Designing a nanobody against a PAAR domain-containing protein

The target is a PAAR domain-containing protein from Cupriavidus basilensis: MFNKENYVNKSNVKQSYVVAFSGARTAKGGEILTGTSELSIDGHVGLRVGDIATYPDGRSAEIISGAGNAVCFDGVPMAIVGSVLSNGDTIVSSSTSLFTFNEIEGAPIPGLLEPGYRFFAVNGVQN

The starting nanobody, numbered sequentially like the target: QVQLVESGGGLVQAGGSLRLSCAASGFISDIFGDHWYRQAPGKEREWVAAIEYTNGATHYADSVKGRFTISRDNAKNTVYLQMNSLKPEDTAVYYCNVITKIGGGSLKQYWGQGTQVTVSS

In silico complex, binder last:
Amino acid sequence: MFNKENYVNKSNVKQSYVVAFSGARTAKGGEILTGTSELSIDGHVGLRVGDIATYPDGRSAEIISGAGNAVCFDGVPMAIVGSVLSNGDTIVSSSTSLFTFNEIEGAPIPGLLEPGYRFFAVNGVQN
Amino acid sequence: QVQLVESGGGLVQAGGSLRLSCAASGFISDIFGDHWYRQAPGKEREWVAAIEYTNGATHYADSVKGRFTISRDNAKNTVYLQMNSLKPEDTAVYYCNVITKIGGGSLKQYWGQGTQVTVSS
Repeated sequence: MFNKENYVNKSNVKQSYVVAFSGARTAKGGEILTGTSELSIDGHVGLRVGDIATYPDGRSAEIISGAGNAVCFDGVPMAIVGSVLSNGDTIVSSSTSLFTFNEIEGAPIPGLLEPGYRFFAVNGVQN
Repeated sequence: QVQLVESGGGLVQAGGSLRLSCAASGFISDIFGDHWYRQAPGKEREWVAAIEYTNGATHYADSVKGRFTISRDNAKNTVYLQMNSLKPEDTAVYYCNVITKIGGGSLKQYWGQGTQVTVSS
């Protein structure tokens, strides 16, 4: 008897991605302290495209790329380790690594890490 | 709607064991994580254990490592928490939690109502 994880994860996974949660840190010293997804693991909130990194000098930057169509909240892609910010920074770590998803060889994820990509909404405009 | 029902709680003496179950029912597309949390009286809810669906990896809070084991039966849509070598400080209401993909690919998080575990000395 196969379970879904053993069949998919073992035979043809191209890459795994970690969804980023509040407390995530960026390469240029930013931190994303709050998120808008309303999903939580151990007190940390899942981050989405559009959530804000803050810096010690008072600057801020917006997360502009994420999981594409793989996982979203309310039509907006989740942010991941590797997401790009509006100032050219990138997310390098999450407060938890307990939420992951896989990219499968030969089955590309639309919008993955594409700046400005938004999940296609019914009756809406895709960004 | 997804419903989560915990069971298996009760009163047990220190050093004893319990096995908690969390059965999920309703329309479930994909599950991206099963977690157990607990809340002792007067304290904040704390994370206890998780099992990842992408690779089956298990994770535990330091306070329970080596004593608790999380597992999942995909055919039954049920997650388990085997609790061994129980201590009075394990006394709490235990909650299961899932994050799942629903129609349209959007994520949603569901909580069970909890099951009481009481460990007497």

All structures and binding effects described here are computed, and none has been measured.

Q: What does Q109T do in the binder's CDR3?

A: It brings a large predicted loss. Q109 rests against target L39 and S40 and hydrogen-bonds to the S40 backbone, whereas the variant has no reliable placement. Threonine may be too short to reach that backbone.

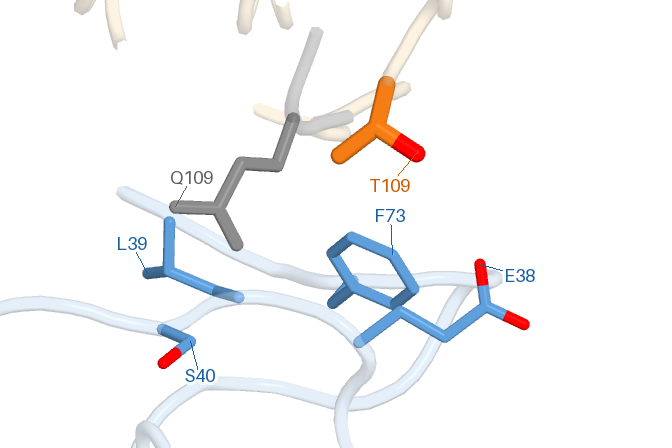
Q109T near target L39 and S40, with the old side chain gray, the new one orange and target residues blue. These views use one predicted model apiece and draw its polar contacts as dashes; the description keeps to bonds found in a majority of the models.

Q: What about D30N in CDR1 with G56E in CDR2?

A: The modelled interaction gets much weaker. Neither original residue touches the target steadily, so direct contacts do not explain why the docking becomes uncertain.

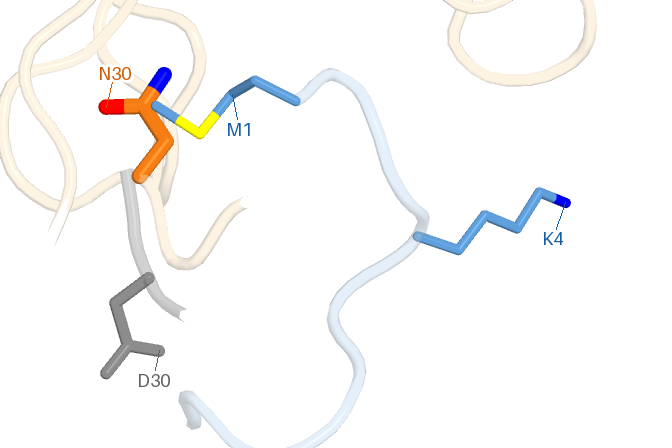
D30N beside target M1 and K4.

Q: How does Y53R in CDR2 fare alongside Q109S?

A: This variant underperforms badly in silico, with no dependable pose. Y53 has no steady contact to lose. Serine, like threonine, may fall short of the target's S40 backbone, though Y53R could also contribute.

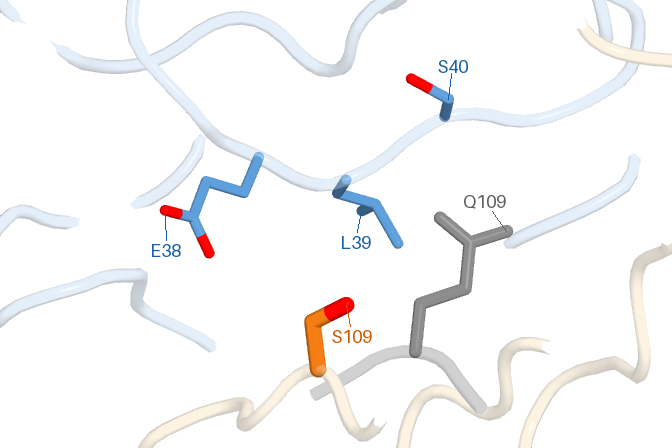
Q109S near target E38, L39 and S40.

Q: Suppose CDR2 takes Y53K and N55Q?

A: Predicted affinity decreases sharply, and the binder's position becomes uncertain. Y53 has no lasting contact and N55 only grazes target N9, which hardly explains so large an effect.

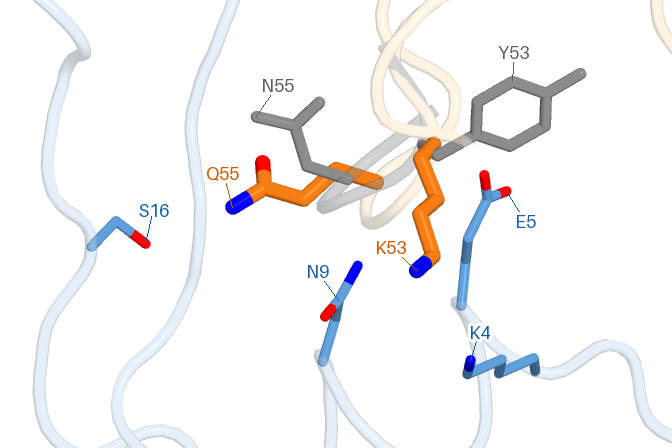
Y53K and N55Q laid onto the earlier design's pose, near target K4, E5, N9 and S16.

Q: What follows from K101V and G105V in CDR3?

A: The predicted loss is large, leaving no trustworthy pose. K101 hydrogen-bonds to the target's A70 backbone, which a valine side chain cannot do. G105 brushes target V71, C72 and F119, and a branched residue might strain the loop there. Either mutation could be responsible.

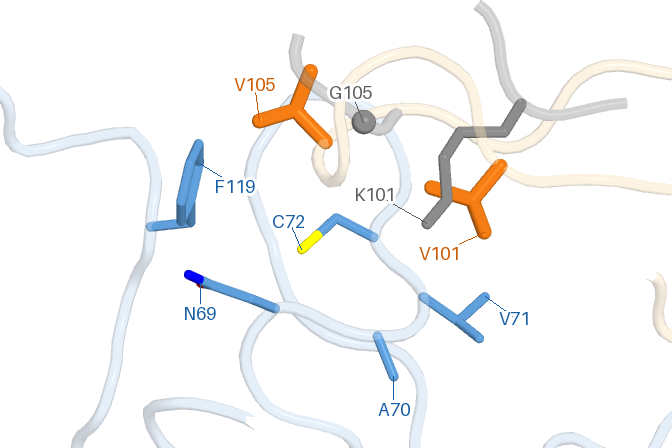
K101V and G105V near target A70, V71, C72 and F119.

Q: And two alanines, T54A in CDR2 and G104A in CDR3?

A: The modelled interaction gets weaker. The pose shifts, and the backbone of binder residue 54 bonds to target N102 instead of N9. Residue 104 trades a faint contact with target F119 for one with C72. Binder G105 gains a backbone hydrogen bond with C72, but L107 stops packing against that residue, so the rearrangement may cost more than it returns.

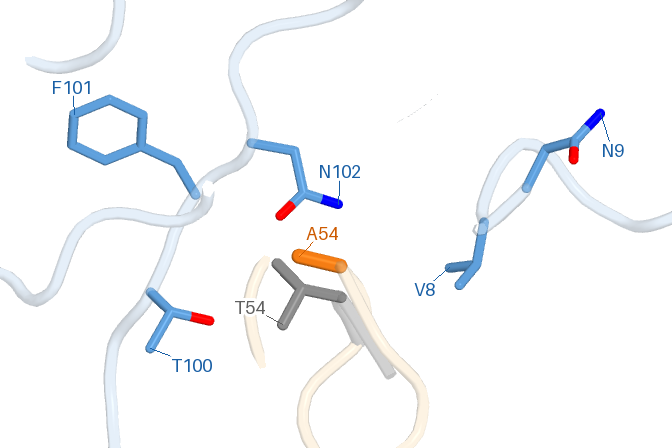
T54A near target N9, T100, F101 and N102.

Q: What happens with L107F in CDR3?

A: Predicted affinity falls steeply. L107 nestles among target L39, V71, C72, M78 and F99 while its backbone hydrogen-bonds with that of C72. Phenylalanine yields no convincing pose, suggesting that this hydrophobic site has little room for an aromatic ring.

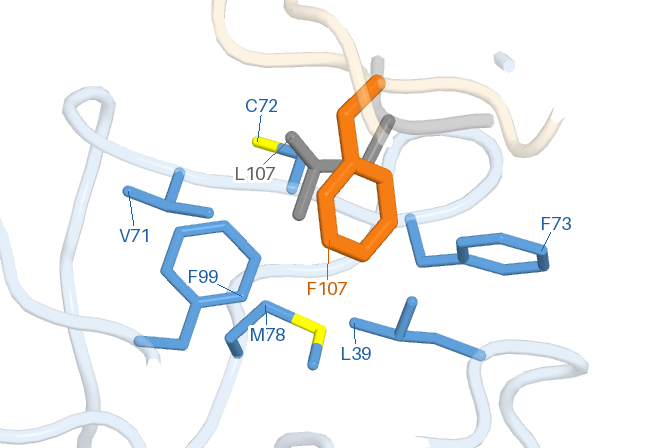
L107F among target L39, V71, C72, M78 and F99.

Q: How do the conservative CDR3 mutations I99L and K101R fare?

A: They greatly underperform the running best in silico. Binder I99 lies against target I41 and F99, and K101 bonds to the A70 backbone. The variant cannot be placed reliably, so shape may matter even when hydrophobicity and charge are preserved.

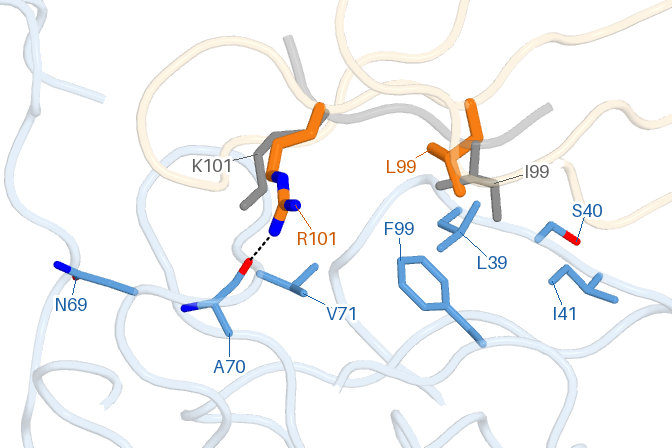
I99L and K101R near target I41, A70 and F99.

Q: What do S106N and L107V do in CDR3?

A: They give a predicted gain and become part of the running best. S106 bonds to the target's D74 backbone, and N106 reaches the G75 backbone as well. V107 gives up packing with target C72 and M78 but keeps L39, V71, F99 and the backbone bond to C72. Binder G105 also gains a backbone bond with C72. The loop may sit more closely along the target, though neither mutation can be credited alone.

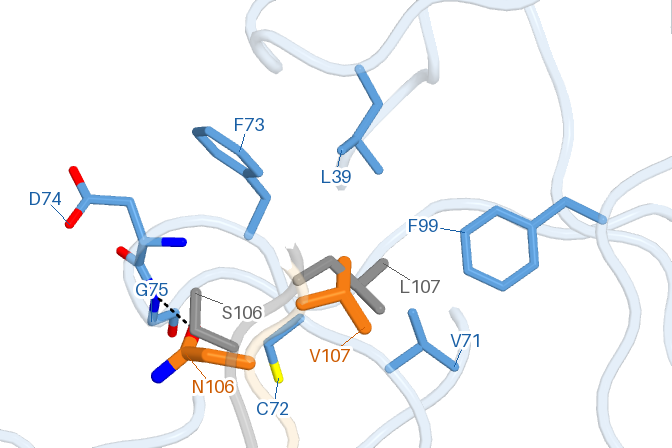
S106N and L107V near target V71, C72, D74 and G75.

Q: What if G56D in CDR2 accompanies V107H?

A: The modelled interaction gets far weaker, and no clear pose emerges. G56 has no steady contact, while histidine brings a polar ring to valine's place among target L39, V71 and F99. That fits the phenylalanine result, although G56D may share the blame.

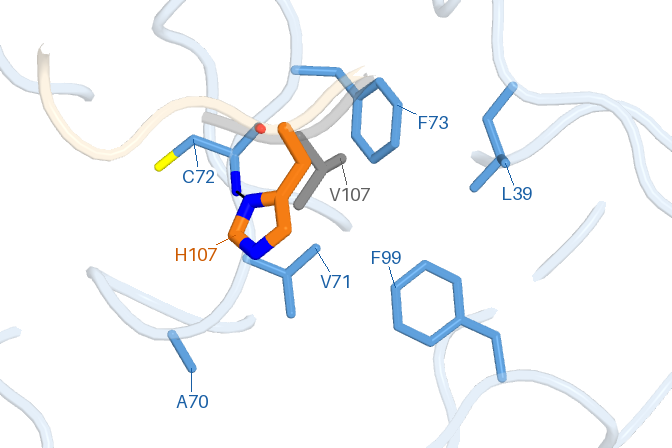
V107H among target L39, V71, C72 and F99.

Q: What does S29L do in CDR1?

A: Predicted affinity is about unchanged, and the running best stays. S29 only skims target M1, and leucine finds no steady partner. Binder Y53 loses a contact with target F2, apparently at little cost.

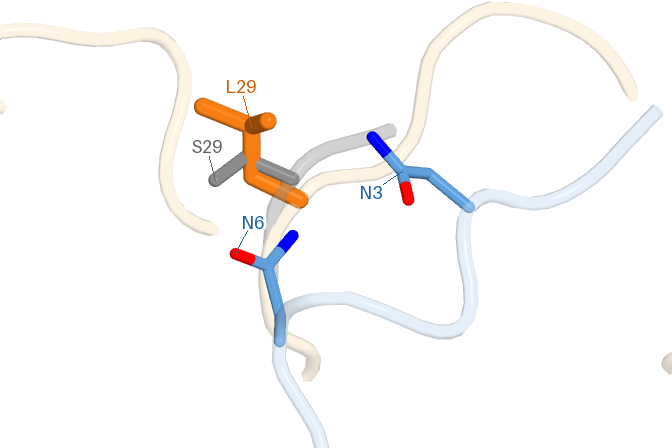
S29L near target N3 and N6.

Q: What about G105P in CDR3?

A: It outperforms the running best in silico and is carried forward. Proline keeps glycine's backbone bond with target C72 and adds packing against N69, C72 and F119. Elsewhere, binder T54 gains contact with target N102 and Q109 with S40, while Y53 loses F2. The ring probably fills space and steadies the loop, which valine, tried alongside K101V, may not manage.

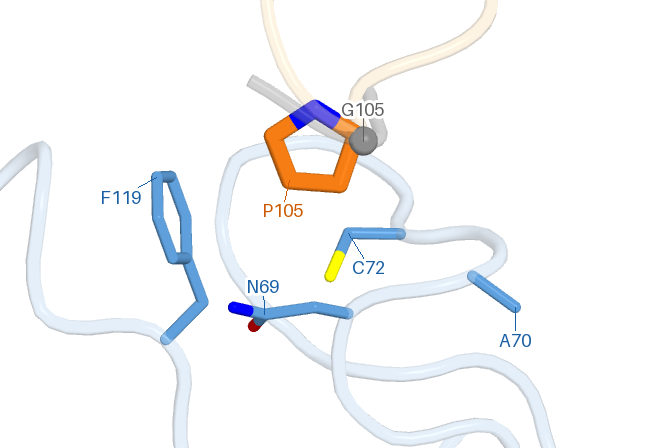
G105P beside target N69, C72 and F119.

Q: How does F32I in CDR1 fare with K101Y in CDR3?

A: The result is a predicted loss. Isoleucine keeps phenylalanine's contact with target F99. K101 by now only grazes target A70, whereas tyrosine bonds to its backbone and leans on V71. However, binder T54 loses contact with target F101 and N102. That, or the smaller side chain at binder position 32, may outweigh the new contacts.

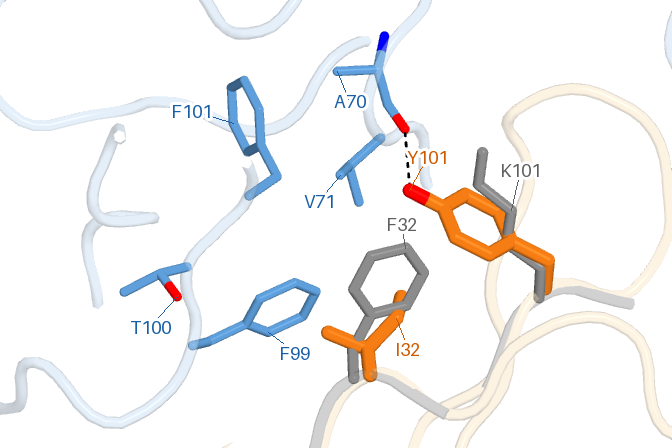
F32I and K101Y near target A70, V71 and F99.

Q: What comes of G33N and D34A in CDR1?

A: Predicted affinity increases, and both mutations join the running best. Neither original residue contacts the target steadily, nor does A34, and N33 only brushes target I41, L98 and F99. In CDR2, E52 now meets target L98 and hydrogen-bonds to T100, while T54 leaves F101 and N102. The benefit may be indirect, through a reseating of CDR2.

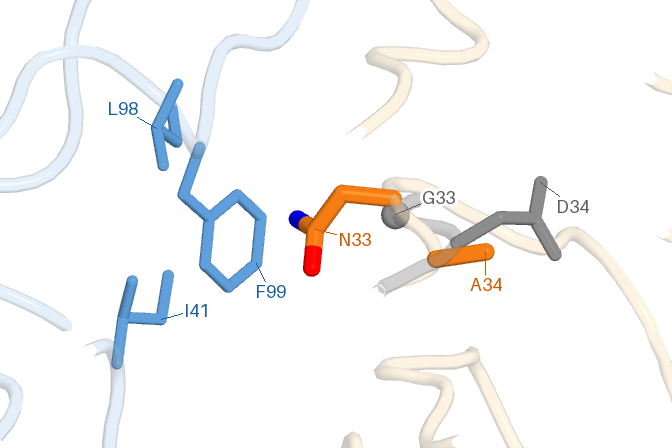
G33N and D34A near target I41, L98 and F99.

Q: What happens when CDR1 takes D30R and F32I?

A: The modelled interaction gets much weaker, with no credible pose. D30 has no steady contact, but F32 covers target V71 and F99. Both variants containing F32I underperform, suggesting that the ring matters, although neither isolates it.

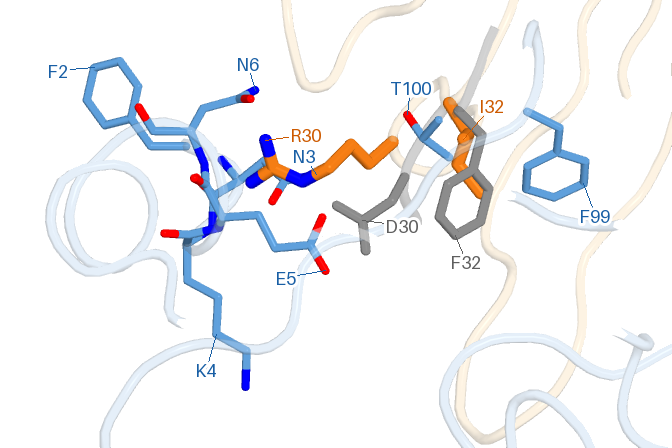
D30R and F32I laid onto the earlier design's pose, near target K4, E5, F99 and T100.

Q: And E52Q in CDR2 with N106R in CDR3?

A: The variant roughly ties in silico and is not carried forward. Glutamine keeps glutamate's contact with target L98 and its bond to T100, so the charge seems dispensable. Arginine gives up asparagine's bonds to the target's D74 and G75 backbone and only grazes C72. Binder P105 gains contact with target V71, perhaps compensating, while T54 loses packing with T100.

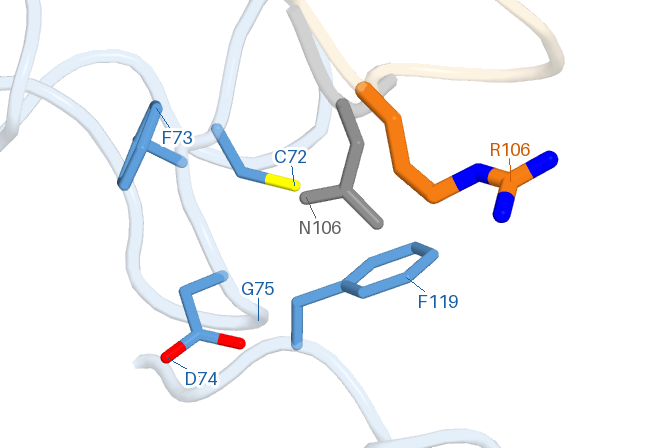
N106R near target C72, D74 and G75.

The overall best carries G33N, D34A, G105P, S106N and L107V, and far outperforms the start in silico with a confidently modelled interface: QVQLVESGGGLVQAGGSLRLSCAASGFISDIFNAHWYRQAPGKEREWVAAIEYTNGATHYADSVKGRFTISRDNAKNTVYLQMNSLKPEDTAVYYCNVITKIGGPNVKQYWGQGTQVTVSS

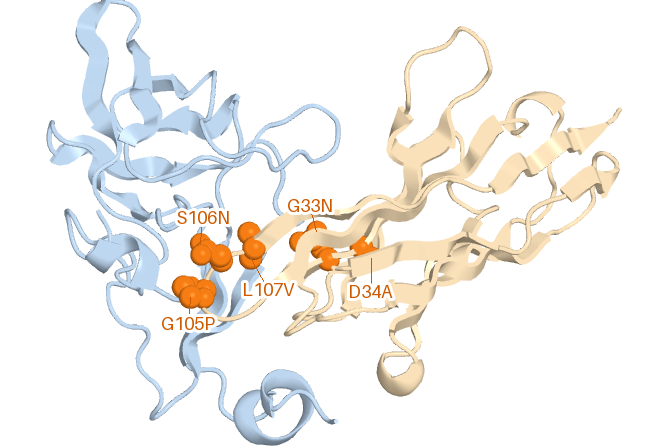
The whole final complex, with the target pale blue, the binder pale orange and side chains that differ from the start as orange spheres.

The predictions favor a CDR3 that follows the target's loop backbone. Proline at binder position 105 and a compact aliphatic residue at 107 both make backbone bonds with target C72, while their side chains meet F119 and L39, respectively. Asparagine at 106 bonds to target D74 and G75, though it appears replaceable, and the long glutamine at 109 reaches the S40 backbone.

They also favor covering the target's hydrophobic I41, V71, L98 and F99 with binder F32, H35, W47, A50, H59 and I99, the last five being unchanged from the start like F32 itself. Polar side chains complete the interface: glutamate or glutamine at binder position 52 and threonine at 54 bond to target T100, and framework Y37 bonds to the D42 backbone.

The predictions disfavor aromatic rings at binder position 107, short side chains at 109 and, less certainly, replacing F32. Positions without steady contacts also deserve care, since paired mutations there bring both a predicted gain and large predicted losses.